# Tuning a nanobody against a Paenibacillus YD repeat protein

The target is a YD repeat-containing protein from Paenibacillus, possibly just one domain of it.

Target sequence: MKEINDQDLERYLNAATKQARAKAKAAGTSVVYEENGKMVREFADGRKTQVIYDEHGHRTEVEYAGN

Starting nanobody, numbered sequentially rather than by an antibody scheme: QVQLVESGGGSVQAGGSLRLSCAASGNTSSIANYGWFRQAPGKEREGVAALMPGVELTYYADSVKGRFTVSLDNAKNTVYLQMNSLKPEDTALYYCAAETVELYGRPLGPASYEYWGQGTQVTVSA

Every structure and binding outcome here is a computed prediction, with no measurement behind it.

## 1. L51Y/G105P/R106S

The starting nanobody has no reliable pose, so its contacts are unknown. How would it fare with L51Y in its CDR2 loop and G105P/R106S in CDR3?

Likely worse. This candidate also lacks a dependable pose, leaving no contacts to explain the drop.

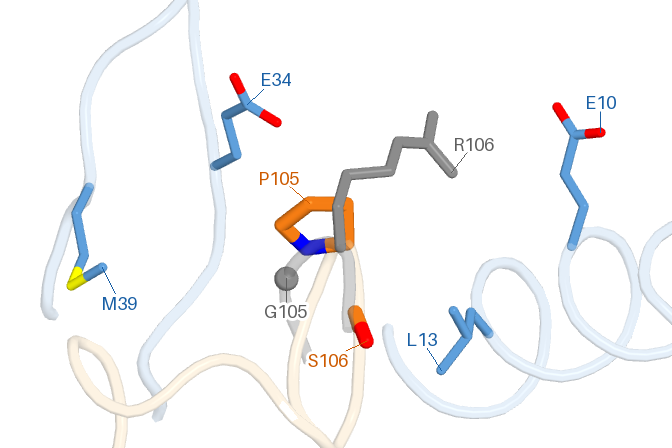
R106S and G105P, with old side chains in gray, new ones in orange, and target Glu10, Leu13, Glu34 and Met39 in blue. Only one of the repeated predictions is pictured each time, with dashes for its possible hydrogen bonds; the text counts only contacts that most of the models share.

## 2. P53R/R106Q/Y113E

Binder Pro53 in CDR2 and Arg106 and Tyr113 in CDR3 have no known partners. Would P53R/R106Q/Y113E make binding worse or better?

Worse, by prediction. The pose stays uncertain, and so does the cause.

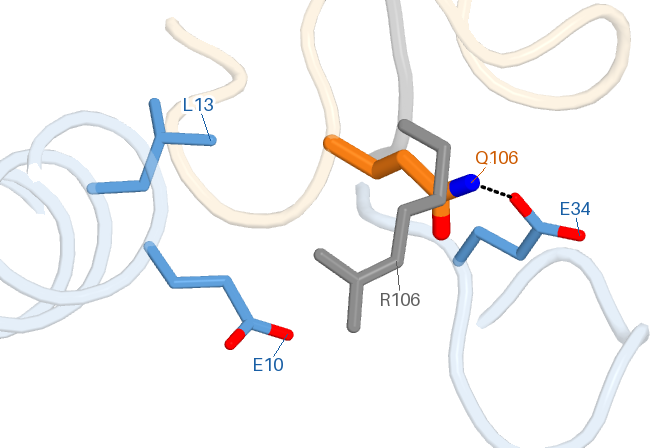
R106Q with target Glu10, Leu13 and Glu34.

## 3. P107S

Binder Pro107, its contacts also unknown, puts a rigid ring in CDR3. What is the verdict on P107S: tighter, looser or the same?

Looser is the prediction. Proline may help shape the loop, though no trustworthy pose confirms this. The starting nanobody remains the baseline.

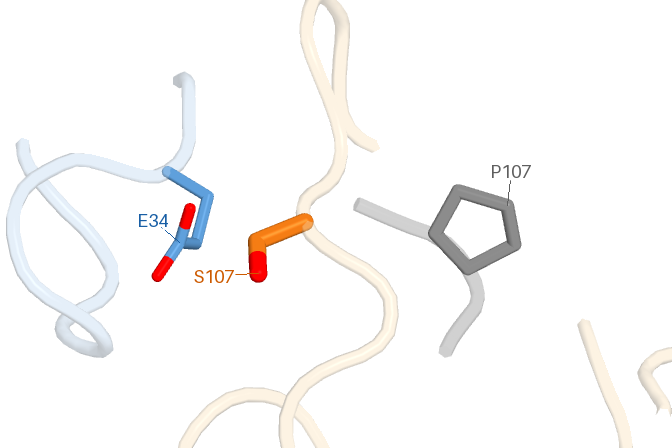
P107S near target Glu34, with the old binder laid onto the new pose.

## 4. E56G

Suppose E56G strips the acidic side chain from Glu56, a CDR2 residue with no established contacts. Is that an upgrade?

Yes, a large predicted one, and it becomes the baseline. A credible pose appears, with binder Gly56 forming a backbone-to-backbone hydrogen bond to target Lys2. Glycine's flexibility may allow this pairing, or the glutamate's bulk or charge may have obstructed it.

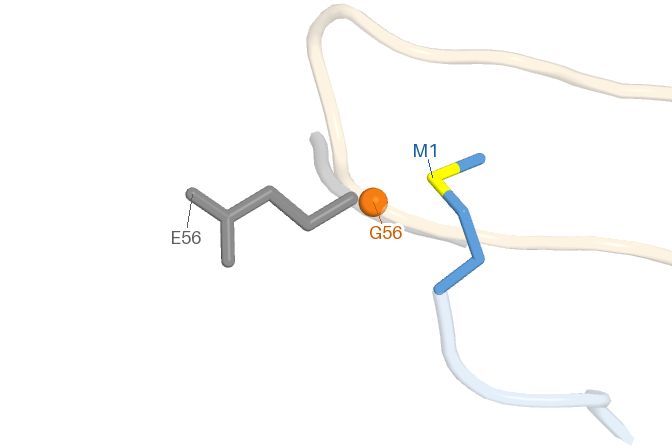
E56G beside target Met1.

## 5. P53A/Y104P/R106S

Binder Pro53 grazes target Met1. Binder Tyr104 rests against target Ala16, Ala20, Val31 and Tyr33 and pairs backbones with target Glu34, which also holds binder Arg106 through a salt bridge and a hydrogen bond. How would P53A/Y104P/R106S compare with the baseline?

Likely far worse, with no reliable pose. Proline lacks a backbone NH to donate and serine cannot form a salt bridge, so either could contribute.

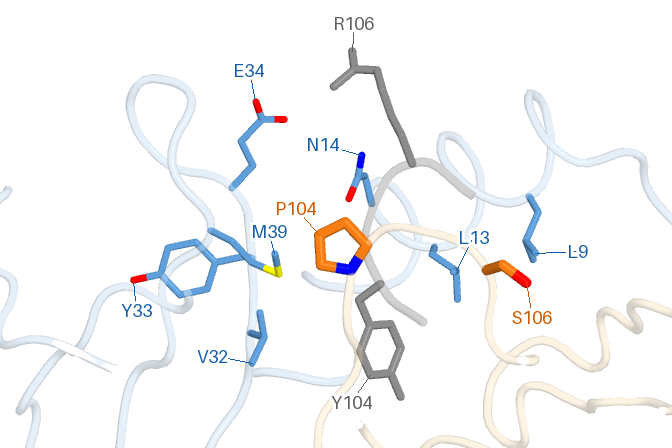
Y104P and R106S with target Leu13, Val32, Tyr33 and Glu34.

## 6. L51Y/Y59D/Y113W

Binder Leu51 contacts target Met1, and binder Tyr113 brushes target Tyr53. In CDR2, Tyr59 lies against target Ile4, Asp6 and Leu9, hydrogen-bonding to the aspartate. Would L51Y/Y59D/Y113W hurt or help?

It is predicted to hurt badly, and the pose becomes uncertain. One plausible cause is trading an aromatic ring for a negative charge beside target Asp6.

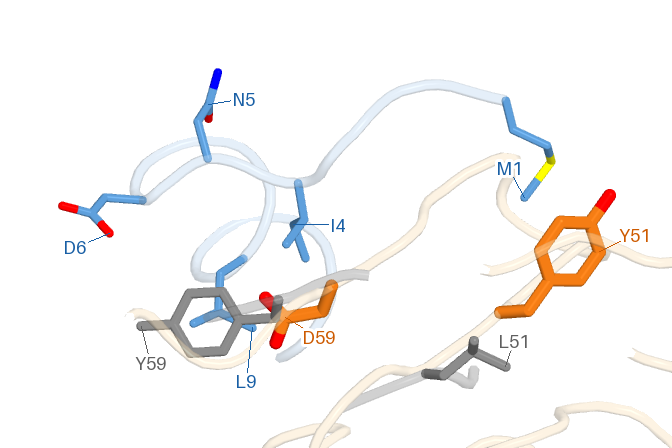
Y59D and L51Y with target Met1, Ile4, Asp6 and Leu9.

## 7. L51S/E99R/Y104R

Binder Leu51 leans on target Met1, CDR3's Glu99 skims target Tyr53, and binder Tyr104 spans the target's helix and strand. Is binding tighter, looser or the same with L51S/E99R/Y104R?

About the same, as modelled, so the baseline stays. Binder Ser51 only grazes target Met1 and binder Arg99 has no steady partner, but binder Arg104 still meets target Ala20 and pairs backbones with target Glu34. Binder Leu103 and Ser112 gain contact with target Leu13 and Met39 respectively, perhaps offsetting the reduced packing and binder Arg106's lost salt bridge.

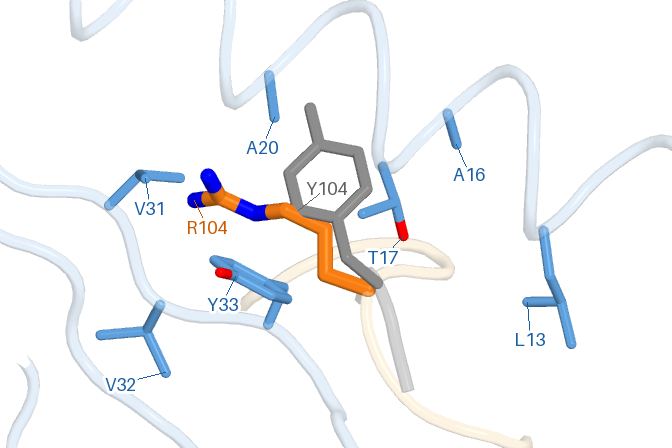
Y104R with target Ala16, Ala20, Val31 and Tyr33.

## 8. L57Y/L103V/E114Q

CDR2's Leu57 touches target Ile4. In CDR3, Leu103 just reaches target Leu13 and Glu114 sits against target Tyr53. Would swapping in L57Y/L103V/E114Q be an upgrade?

Yes, a predicted upgrade, and all three replacements carry forward. Binder Tyr57 adds target Tyr12, binder Val103 settles against target Val32 and Met39, and binder Gln114 adds a hydrogen bond to target Gly57's backbone. Binder Glu99 also hydrogen-bonds to target Tyr53, and binder Tyr104 pairs backbones with target Val32. Both loops seem to fit more closely, though no replacement earns sole credit.

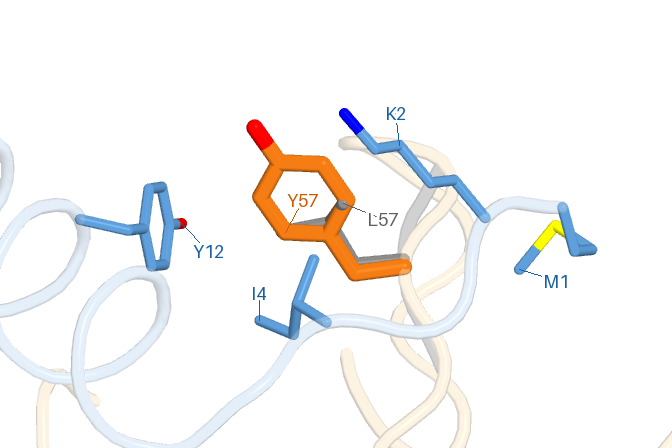
L57Y with target Ile4 and Tyr12.

## 9. L51I/Y104M/Y113L

Binder Leu51 meets target Met1, binder Tyr113 brushes target Tyr53, and binder Tyr104 nestles among target Ala16, Thr17, Ala20, Val31 and Tyr33. How would a candidate carrying L51I/Y104M/Y113L fare?

Likely far worse than the baseline, with no dependable pose. All three new side chains are hydrophobic, which suggests that shape matters too, but the culprit is unclear.

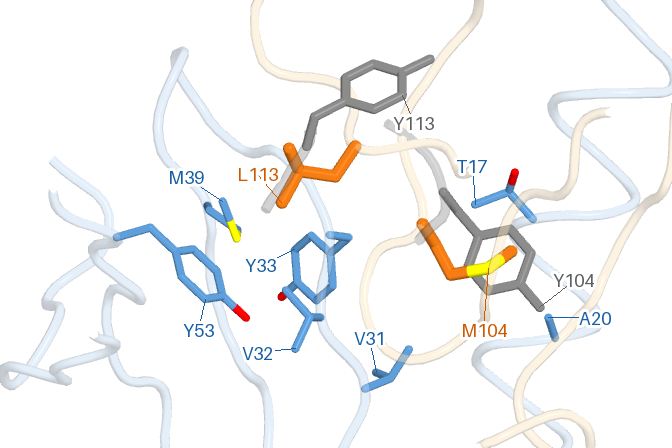
Y104M and Y113L with target Ala20, Val31, Tyr33 and Tyr53.

## 10. Y57F/G109H/A111I

Binder Tyr57 contacts target Ile4 and Tyr12. In CDR3, Gly109 has no steady partner and Ala111 skims target Met39 and Tyr53. Would Y57F/G109H/A111I make binding worse or better?

Better, by prediction, making this the baseline. Binder Phe57 keeps the same partners, binder His109 hydrogen-bonds to target Glu34, and binder Ile111 covers target Glu34, Lys38 and Met39. Binder Met52 reaches target Tyr12, and binder Glu102 pairs backbones with target Val32. These gains apparently outweigh the losses, which include binder Arg106's salt bridge to target Glu34.

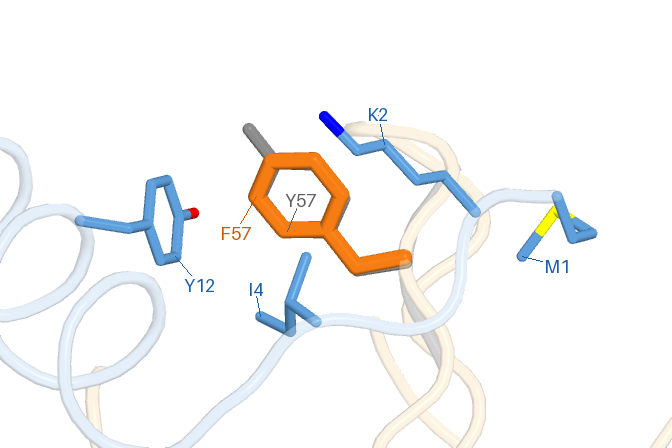
Y57F with target Ile4 and Tyr12.

## 11. S112L

CDR3's Ser112 lightly touches target Glu34, Met39 and Tyr53. Does S112L leave binding tighter, looser or the same?

Much the same in the prediction, so it is not kept. Binder Leu112 rests on target Met39 and binder Lys65 gains a salt bridge with target Asp6. Losses elsewhere may cancel this, including binder Glu102's backbone pairing and binder Arg106's salt bridge to target Glu10.

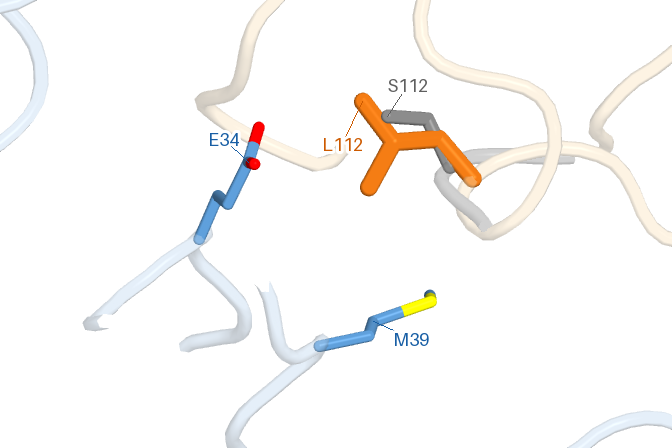
S112L with target Glu34 and Met39.

## 12. V55L/Y104L/G105L

CDR2's Val55 touches target Tyr12, binder Tyr104 bridges the target's helix and strand, and binder Gly105 grazes target Leu13, Glu34 and Met39. Is V55L/Y104L/G105L an upgrade?

No, a steep predicted downgrade. Binder Leu55 keeps target Tyr12 and binder Leu105 meets target Tyr33, Glu34 and Met39, but binder Leu104 retains only target Ala16 and loses its backbone bonds. Removing the ring while enlarging its neighbor may push CDR3 out of alignment.

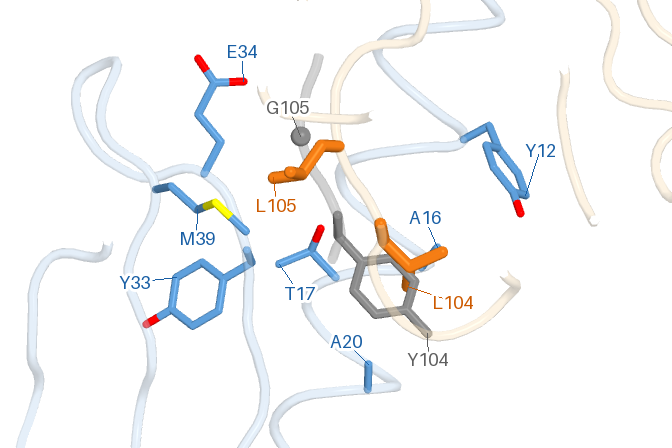
Y104L and G105L with target Ala16, Tyr33, Glu34 and Met39.

## 13. E102D/I111D/Y115F

In CDR3, Glu102 pairs backbones with target Val32, Ile111 covers target Glu34, Lys38 and Met39, and Tyr115 brushes target Gly57. How would E102D/I111D/Y115F compare with the baseline?

Likely worse. Binder Asp102 keeps the pairing, but binder Asp111 merely skims target Met39 and Tyr53, and binder Phe115 has no lasting contact. Binder Tyr104 also loses its bond to target Glu34. A short, charged aspartate is probably a poor substitute for isoleucine's nonpolar surface.

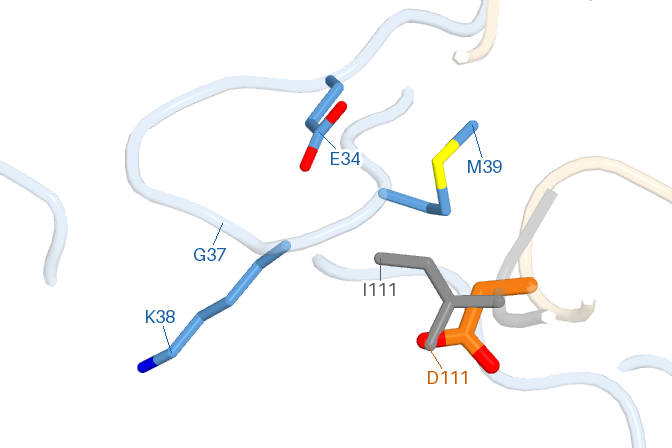
I111D with target Glu34, Gly37, Lys38 and Met39.

## 14. F57Y/E99V/E102G

Binder Phe57 contacts target Ile4 and Tyr12, binder Glu99 has no steady partner, and binder Glu102 bonds to target Val32. Would F57Y/E99V/E102G hurt or help?

Neither, by prediction, and the baseline stands. All three positions behave as before, though binder Met52 loses target Tyr12. Either ring seems to suit position 57, and the bond at 102 needs only a backbone, which glycine supplies.

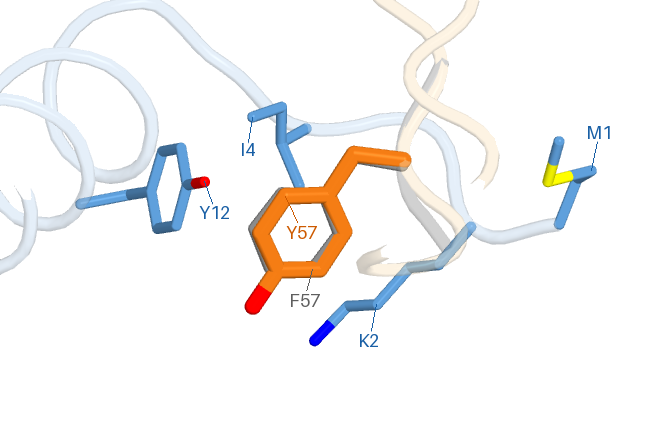
F57Y with target Ile4 and Tyr12.

## 15. Y104L/G105L/S112K

Binder Tyr104 lies between the target's helix and strand, pairing backbones with target Val32 and Glu34, while binder Gly105 and Ser112 both graze target Glu34 and Met39. What is the verdict on Y104L/G105L/S112K: tighter, looser or the same?

Far looser, as modelled. Binder Leu104 touches target Ala16, Thr17 and Tyr33, binder Leu105 meets target Glu34 and Met39, and binder Lys112 finds no stable partner. Backbone pairing with target Val32 disappears. The leucine pair, shared with candidate 12, again appears to disturb the loop's alignment.

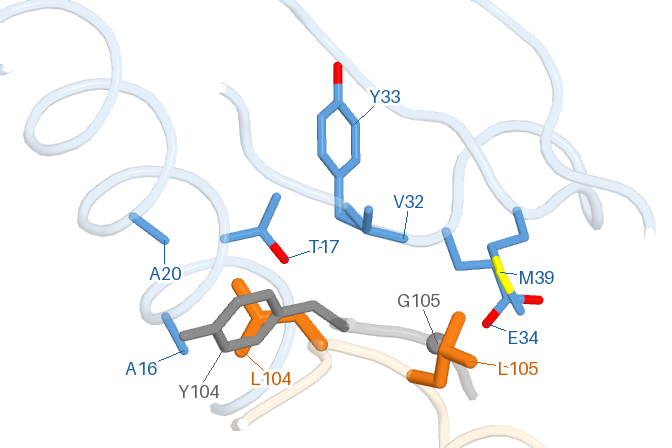
Y104L and G105L with target Ala16, Val32, Tyr33 and Glu34.

## 16. F57G/Y59G/I111K

Binder Phe57 and Tyr59 together cover target Ile4, Asn5, Asp6, Leu9 and Tyr12, while binder Ile111 lies on target Glu34, Lys38 and Met39. Would F57G/Y59G/I111K be an upgrade?

No, a large predicted downgrade, with no reliable pose. Deleting both rings probably removes much of CDR2's packing surface, and a lysine near target Lys38 may add repulsion.

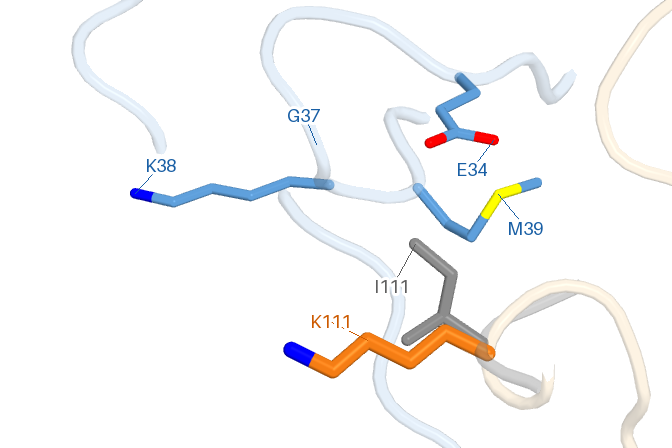
I111K near target Glu34, Lys38 and Met39, with the candidate laid onto the baseline's pose.

## 17. V55W

Binder Val55 rests against target Tyr12. Were the nanobody to carry V55W, how would it fare?

Likely worse than the baseline. Binder Trp55 reaches target Leu13 as well as Tyr12, but binder Met52 loses that tyrosine and binder Thr58 loses its hydrogen bond to target Glu3's backbone. The bulky ring seems to gain contact at its neighbors' expense.

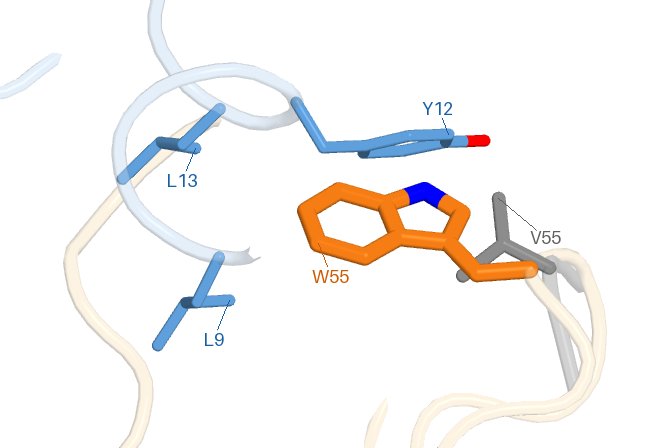
V55W with target Leu9, Tyr12 and Leu13.

## 18. L51Q/Y59L/P107S

Binder Leu51 touches target Met1, binder Tyr59 covers target Ile4, Asn5, Asp6 and Leu9, and binder Pro107 meets that same leucine. Would L51Q/Y59L/P107S make binding worse or better?

Far worse, by prediction, and no trustworthy pose remains to show why. Leucine cannot reproduce tyrosine's hydrogen bond to target Asp6, and the two polar replacements may weaken nonpolar packing.

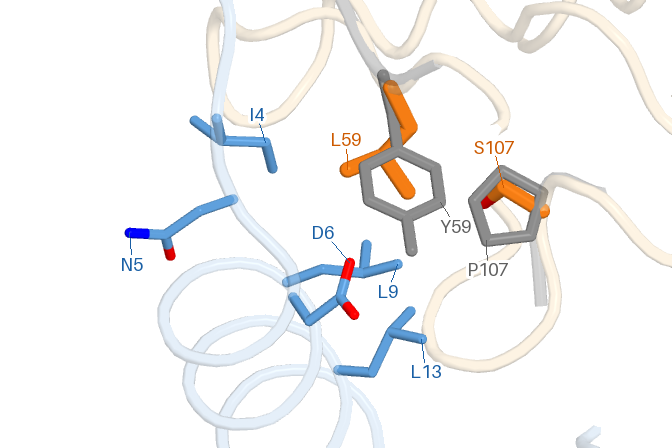
Y59L and P107S near target Ile4, Asp6 and Leu9, with the candidate laid onto the baseline's pose.

## What this target wants

The best design is candidate 10, which carries E56G/L57F/L103V/G109H/A111I/E114Q relative to the start. It is predicted to bind far better than the starting nanobody, with a confidently modelled interface.

Final sequence: QVQLVESGGGSVQAGGSLRLSCAASGNTSSIANYGWFRQAPGKEREGVAALMPGVGFTYYADSVKGRFTVSLDNAKNTVYLQMNSLKPEDTALYYCAAETVEVYGRPLHPISYQYWGQGTQVTVSA

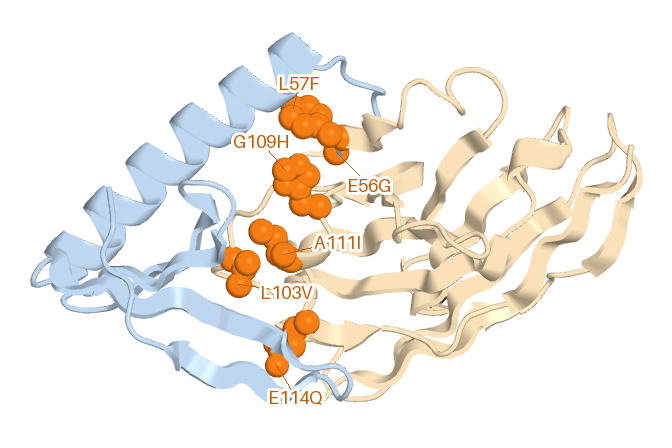
The whole final complex, with the target in pale blue, the binder in pale orange and side chains that differ from the start as orange spheres.

The predictions favor a binder that pairs backbones with the target in two places and packs side chains around each. In CDR2, Gly56 and Thr58 pair with the target's N-terminal stretch, from Lys2 to Ile4. Glycine at 56 is the only replacement predicted to help on its own. Around it, the favored choices are phenylalanine or tyrosine at 57 for target Ile4 and Tyr12, tyrosine at 59 for target Asp6 and Leu9, and a compact valine at 55.

In CDR3, positions 102 and 104 pair with target Val32 and Glu34. The predictions favor binder Val103, Tyr104, Gly105, Arg106 and Pro107, followed by a hydrogen-bonding histidine at 109, a hydrophobic isoleucine at 111 and a glutamine at 114 that reaches the target's backbone. Most of these preferences come from grouped replacements, so their individual weight is uncertain. Binder positions 99, 102 and 112 appear more tolerant of side-chain changes.

The predictions argue against tryptophan at 55, serine at 107, paired leucines at 104 and 105, and combinations that remove the ring at 59 or put a charge at 111. Replacing binder Tyr104 looks risky, although one candidate with arginine there holds level. Extra bulk seems a poor trade when it costs the backbone hydrogen bonds that align the two loops with the target.